The target is pyruvate ferredoxin oxidoreductase from Alphaproteobacteria.

Target sequence: MAAKKAQDNKSPEEFEIRLSGSGGQGLQLSAKIFARAFSDEGKFVAQSQSYEPTSRGGLSRSDLVVGQGEPDYPLATKVDFMLILDQLAVKKKDTAIGDGALVIIDTRLVTDPPKGNFRVLALPLSDTAIGLGNPRVANIVALGAMVGEGNLCSLKVMETAIRQCVPKKFTDLNIAAFQEGLKLVSEKST

Starting minibinder: MSKEKISKEELIKEIKAAREILKAEGYDADKEKILYGLQLNGIDEFWSEEELLEEIEEYLKEVAQ

Modelled complex:
């Protein structure tokens, strides 16, 4: 069964997002942007973080539980949409990843992805950020890929959330990063 | 705003780390790129953008000597 079919069943009511990598990769910012976007669409969002991000390189992880009302915590115990931006965050047998989940990884920084009954989509997130002139926007390239492939929220709502959450001096760079992420997962007829 | 959660000593370490990340990827580590790296880590919840720029400029002057 193709991983895309598992995706079609998950979005209507409640799902969990996990953003993982290492310190300095901006995963707290990506979680803030997601939370703002889902809230602006009228959804309830609960966040947790397992490690304070620093540029000094430890594990960074942010979880979001998204739904129409306050989350039922037993209901949202498995990750439906996962980002991994650094091999440090990979567990070989990761039981937190739900069956049929979408797992997006960075091709340069994650060389041995998790294995299981879920779909792994390997994308050049960090290389795309480097091409934009700042390696530190890979987290927003990843946002574009996750929204585009997962159909997580409207593109306009996400762009608005990005503009409101990122520092004003860097708005154009982050919008470009989001658009490049969308392009990575777009199907082209030509 | 409470600076109790991130001391000036810790901020200087974060500025240094942000600069080193940029240099490792081959970029000029100017103050705007360093500022962005700090903001990615949420340091602007404890220090205003203006305060961060002042500390970054002070750091860059010191390392240029």
């Amino acid at each position: 069964m193709a991983a895309k079919k598992a995706q079609d069943n998950k979005s209507p009511e409640e799902f969990e997002i996990r953003l993982s990598g290492s310190g300095g990769q901006g995963l707290q910012l990506s979680a803030k942007i997601f939370a703002r976007a889902f809230s602006d669409e009228g959804k309830f969002v609960a966040q947790s973080q397992s490690y304070e991000p620093t540029s000094r390189g430890g594990l960074s992880r942010s979880d979001l539980v998204v739904g129409q009302g306050e989350p039922d915590y037993p209901l949202a115990t498995k990750v439906d949409f996962m980002l991994i931006l650094d091999q440090l965050a990979v567990k070989k047998k990761d039981t937190a990843i739900g069956d049929g989940a979408l797992v997006i990884i960075d091709t340069r920084l994650v060389t041995d992805p998790p294995k299981g009954n879920f779909r792994v989509l390997a994308l050049p997130l960090s290389d795309t950020a480097i091409g934009l002139g700042n390696p530190r926007v890979a987290n927003i390239v990843a946002l574009g890929a996750m929204v585009g492939e997962g159909n997580l929220c409207s593109l306009k709502v996400m762009e608005t959330a990005i503009r409101q959450c990122v520092p004003k001096k860097f708005t154009d760079l982050n919008i470009a990063a989001f658009q490049e992420g969308l392009k990575l997962v777009s199907e082209k007829s030509t | 705003m409470s600076k109790e959660k991130i001391s000036k000593e810790e901020l200087i370490k974060e500025i240094k780390a942000a600069r080193e990340i940029l240099k490792a990827e081959g970029y000029d580590a100017d103050k705007e790129k360093i500022l962005y790296g700090l903001q990615l880590n949420g340091i602007d919840e404890f220090w205003s953008e203006e305060e961060l720029l002042e500390e970054i400029e002070e750091y860059l002057k010191e390392v240029a000597q």

All structures and binding outcomes here are computed predictions, with nothing measured in an experiment.

## Variant 1

Problem: What do the binder mutations E14->R, K33->D and N41->D do?

Solution: They give a better predicted binder, which becomes the working design. The starting binder has no reliable placement, but now R14 in helix 1 hydrogen-bonds to the backbone of target P53. In helix 2, D33 forms a salt bridge with target K169, which the old lysine might have repelled, and D41 grazes target G24 and Y51. Any of the three could be responsible.

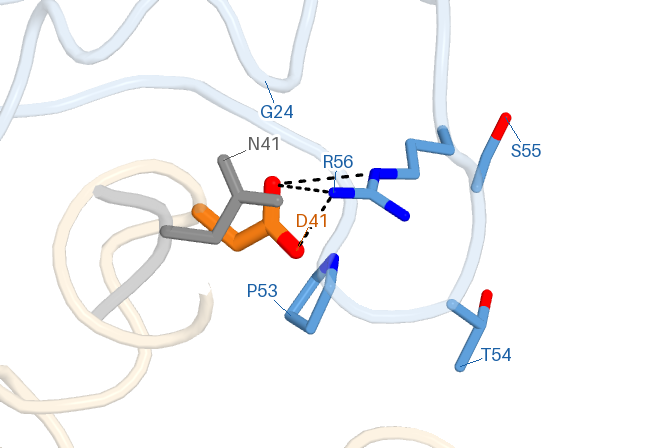
N41->D (old side chain gray, new orange) with target G24 and P53 to R56 (blue). Throughout, dashed lines are the polar contacts of just the one model drawn; a bond that most other predictions lack is treated as absent in the text.

## Variant 2

Problem: How do I21->E, E32->D and Y36->D fare?

Solution: They are predicted to diminish binding sharply, leaving no dependable pose. In the working design, I21 brushes target R56, E32 rests against target K169, and Y36 lies on target P167 and F170 while hydrogen-bonding to N174. Aspartate cannot replace that aromatic surface, one plausible cause.

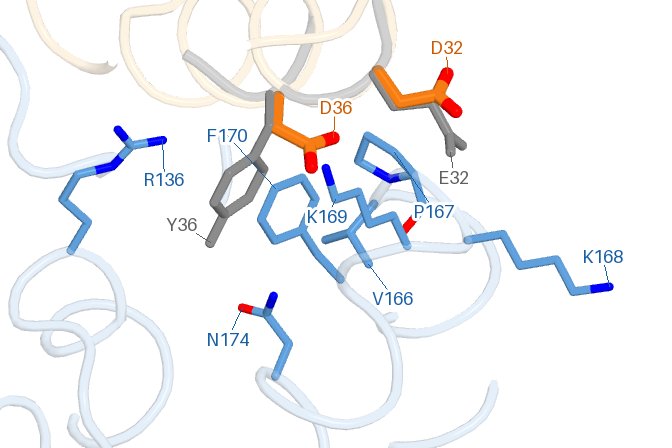
Y36->D and E32->D overlaid on the earlier pose, near target P167, K169, F170 and N174.

## Variant 3

Problem: What about Q39->V in helix 2, with G42->W and F46->L in the following loop?

Solution: This is a far poorer predicted binder, with no convincing placement. Previously, Q39 meets target P167, G42 skims target Q28 and Y51, and F46 skims target Y51 and P53. Tryptophan may not fit where glycine sits, though its effect is not isolated.

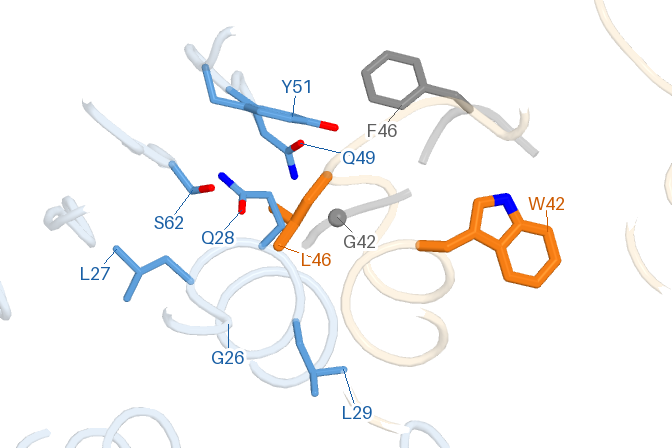
F46->L and G42->W overlaid on the earlier pose, near target Q28, Q49 and Y51.

## Variant 4

Problem: What does F46->Y do alone?

Solution: It is predicted to diminish binding. Phenylalanine lightly touches target Y51 and P53, whereas tyrosine reaches only Y51. So small a change in contact hardly explains the result.

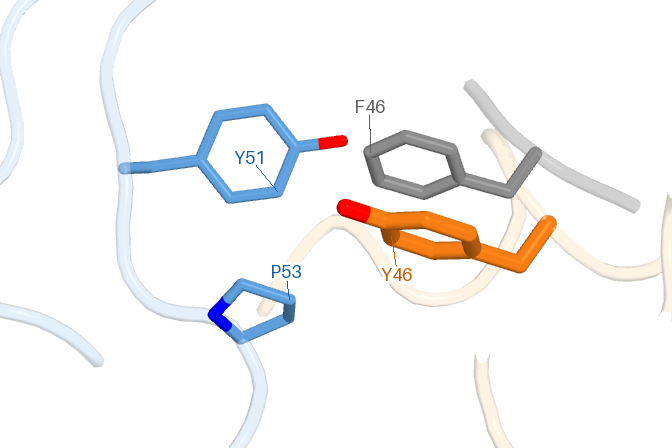
F46->Y beside target Y51 and P53.

## Variant 5

Problem: What follows from Y36->W, L40->M and D44->Y?

Solution: Predicted binding is essentially unchanged, so the working design stays. W36 gives up the hydrogen bond to target N174 but spreads onto N134, R136 and V137. M40 keeps leucine's backbone hydrogen bond with target G26, and Y44 trades a salt bridge with target K32 for packing. Gains and losses may cancel.

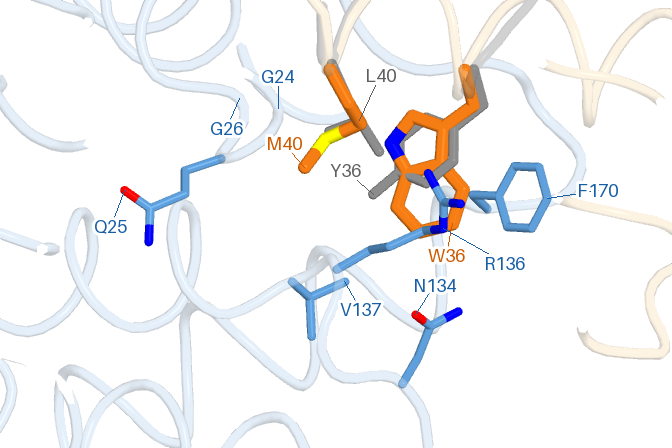
Y36->W and L40->M with target G26, N134, R136, V137 and F170.

## Variant 6

Problem: Does E32->Q in helix 2 change anything?

Solution: The variant is a much poorer predicted binder and loses its reliable pose. E32 lies against target K169, and glutamine is similar in size but neutral. The negative charge therefore probably matters beside this lysine.

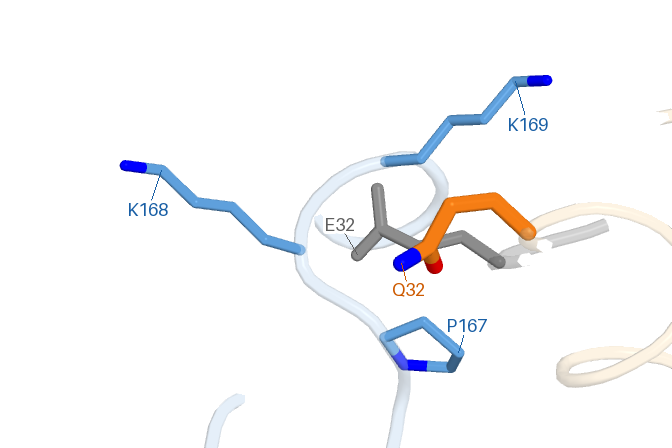
E32->Q near target P167, K168 and K169.

## Variant 7

Problem: How do D33->S, Q39->Y and I43->F play out?

Solution: Together they are predicted to diminish binding. S33 loses the salt bridge to target K169, Y39 meets target P167 as glutamine does, and loop position 43 still makes no lasting contact. The binder shifts, and its D30 and E32 also leave target K169, suggesting that the loss of this acidic cluster is costly.

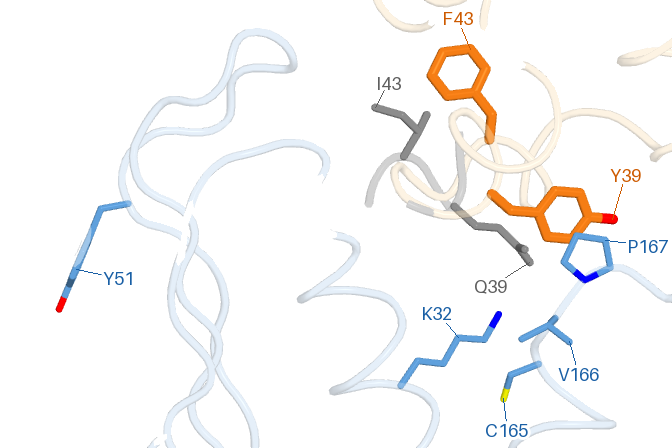
Q39->Y and I43->F with target K32, Y51 and C165 to P167.

## Variant 8

Problem: What happens with Q39->A, L40->P and G42->D?

Solution: A far poorer predicted binder results, without a trustworthy pose. L40 normally nestles against target G26 and R136, sharing a backbone hydrogen bond with G26. Proline could distort this stretch of helix 2, although trimming Q39 or replacing G42 could also be to blame.

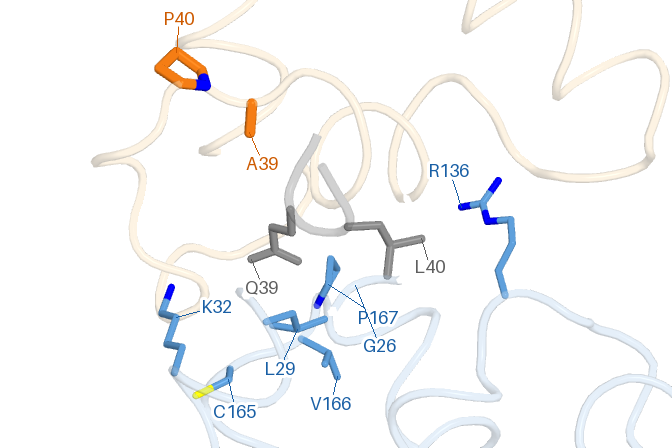
L40->P and Q39->A overlaid on the earlier pose, near target G26, L29, R136 and P167.

## Variant 9

Problem: What do the loop mutations Y27->R and S48->T do?

Solution: They are predicted to boost binding and join the working design. Neither old residue has a steady target contact; R27 now grazes target N134, while T48 still has none. Elsewhere, binder R14 gains a hydrogen bond to target Y51 and binder D33 settles against target K169, so the benefit may be indirect.

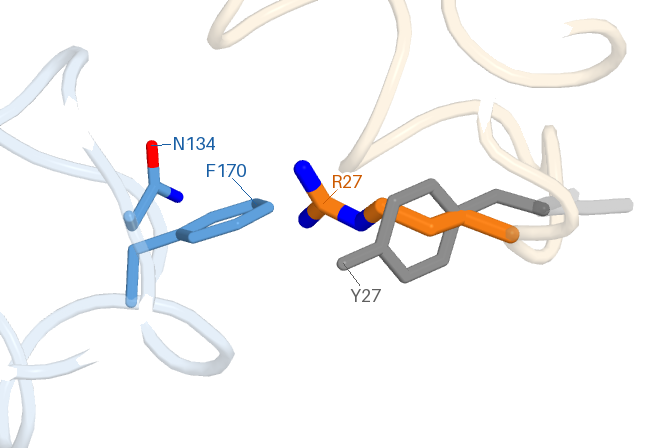
Y27->R near target N134 and F170.

## Variant 10

Problem: How does the binder respond to E32->F, D41->E and G42->P?

Solution: It becomes a much poorer predicted binder, with no clear placement. In the working design, E32 lies against target P167 and K169 and hydrogen-bonds to the K168 backbone, while D41 pairs with target R56. Lost charge, a longer acid or a stiffer loop could each upset this arrangement.

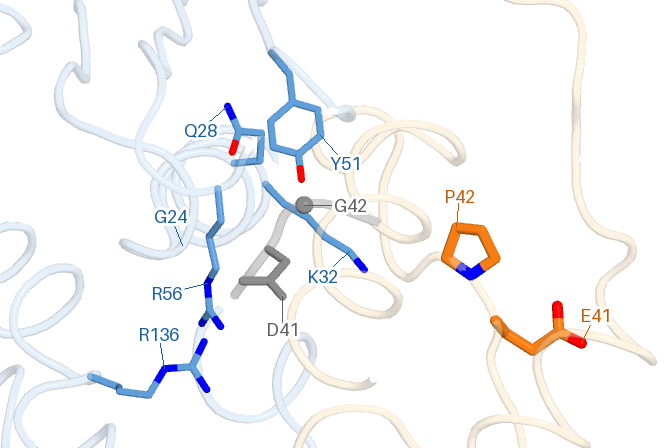
D41->E and G42->P overlaid on the earlier pose, near target Q28, Y51 and R56.

## Variant 11

Problem: What comes of I6->L, R14->P and F46->V?

Solution: The trio is predicted to diminish binding greatly, and the pose becomes uncertain. Beforehand, I6 rests on target P53, R14 hydrogen-bonds to target Y51 and the P53 backbone, and F46 has no stable contact. Proline cannot make arginine's bonds and may disrupt helix 1, making it the likeliest suspect.

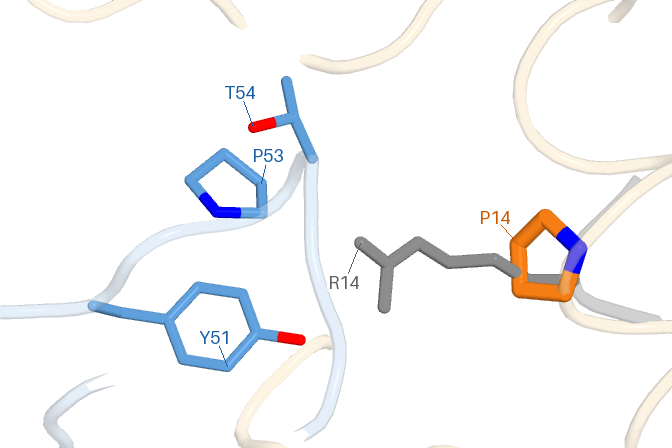
R14->P overlaid on the earlier pose, near target Y51, P53 and T54.

## Variant 12

Problem: What about M1->G at the N-terminus and E49->M in helix 3?

Solution: The result is a better predicted binder, and both carry forward. Neither position holds a target contact before or after, and binder R14 loses its hydrogen bond to target Y51. The contacts do not explain this gain.

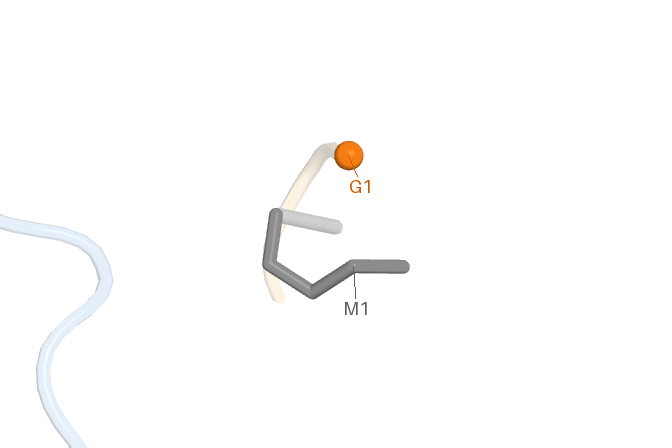
M1->G with the old binder overlaid on the new pose and no target residue close enough to draw.

## Variant 13

Problem: What is the effect of G37->V in helix 2?

Solution: It is predicted to boost binding and is kept. Glycine just reaches target R136, while valine brushes both R136 and R56. Binder E25 gains a salt bridge with target R136, although binder R27 brings a like charge near it. Valine may fill a little space or steady the helix.

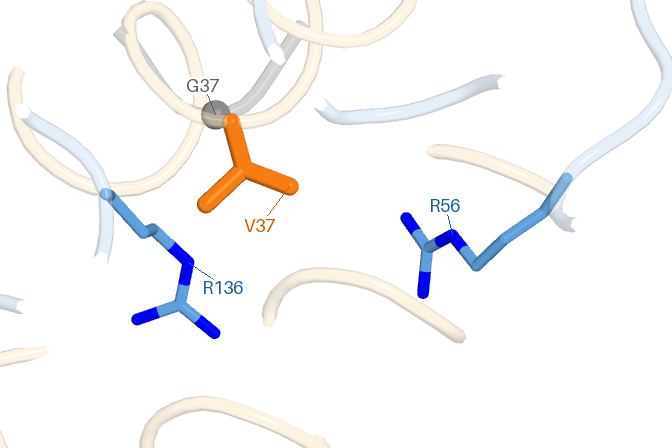
G37->V with target R56 and R136.

## Variant 14

Problem: How do I21->T, F46->Y and L52->M fare together?

Solution: This better predicted binder becomes the working design. T21 still grazes target R136 but no longer R56, Y46 loses phenylalanine's packing on target P53, and position 52 in helix 3 remains without steady contact. Binder V37 now sits firmly against target R136, which may help. F46->Y is unfavorable alone in variant 4, so its companions or the changed background may compensate.

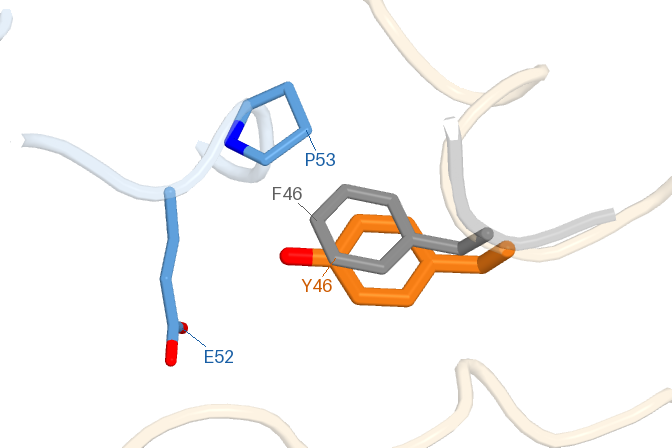
F46->Y near target E52 and P53.

## Variant 15

Problem: What do L22->V, E32->M and L40->F bring?

Solution: They are predicted to diminish binding severely, leaving no reliable pose. L22 in helix 1 only skims target R136, whereas E32 lies against target K169 and L40 against target G26 and R136. Neutralizing E32 may be enough, as in variant 6, though phenylalanine could also crowd its site.

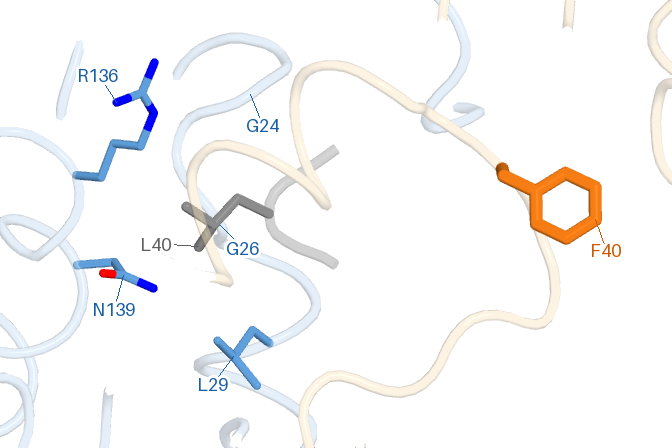
L40->F overlaid on the earlier pose, near target G26, L29, R136 and N139.

## Variant 16

Problem: What happens when L22->V is paired with G42->E?

Solution: The pair makes a far poorer predicted binder, with no credible placement. L22 has only a glancing contact with target R136 and G42 has no steady one, so lost contacts explain little. The loop may need glycine's small size or flexibility, but L22->V cannot be ruled out.

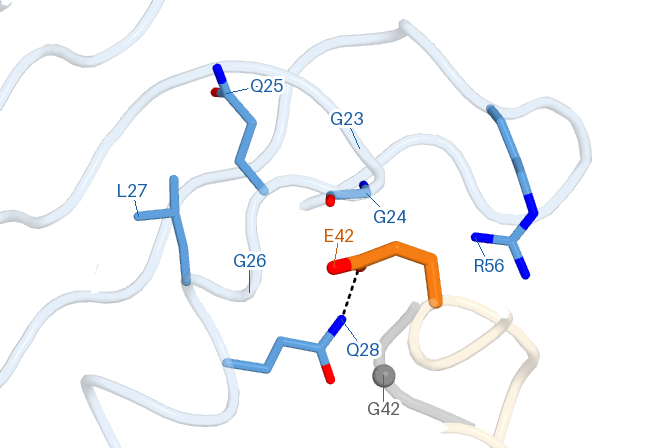
G42->E near target G23 to Q28 and R56.

## What this target wants

Variant 14 is the best overall, and a far better predicted binder than the start. It carries M1->G, E14->R, I21->T, Y27->R, K33->D, G37->V, N41->D, F46->Y, S48->T, E49->M and L52->M.

Final sequence: GSKEKISKEELIKRIKAARETLKAEGRDADKEDILYVLQLDGIDEYWTMEEMLEEIEEYLKEVAQ

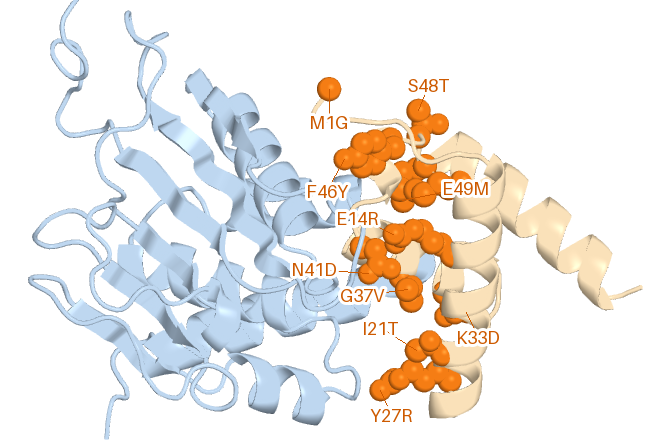
The final complex, with the target pale blue, the binder pale orange and side chains that differ from the start as orange spheres.

The predictions favor acidic binder residues facing the target's basic ones: D28, E32 and D33 around target K169, E25 at target R136, D41 at target R56, and D44 at target K32. E32 has the clearest evidence, while D44 appears replaceable in at least one combination.

Helix 2 supplies most of the packing. The models favor an aromatic residue at 36 over target P167 and F170, valine rather than glycine at 37, and leucine or perhaps methionine at 40, its backbone bonded to target G26. Binder L35 also lies on target P167, and binder Q39 and E45 hydrogen-bond to the target's C165 backbone and Q49, respectively.

The predictions argue against removing negative charge near target K169. They also disfavor prolines within the helices and replacements for binder G42, though those changes appear only alongside other mutations.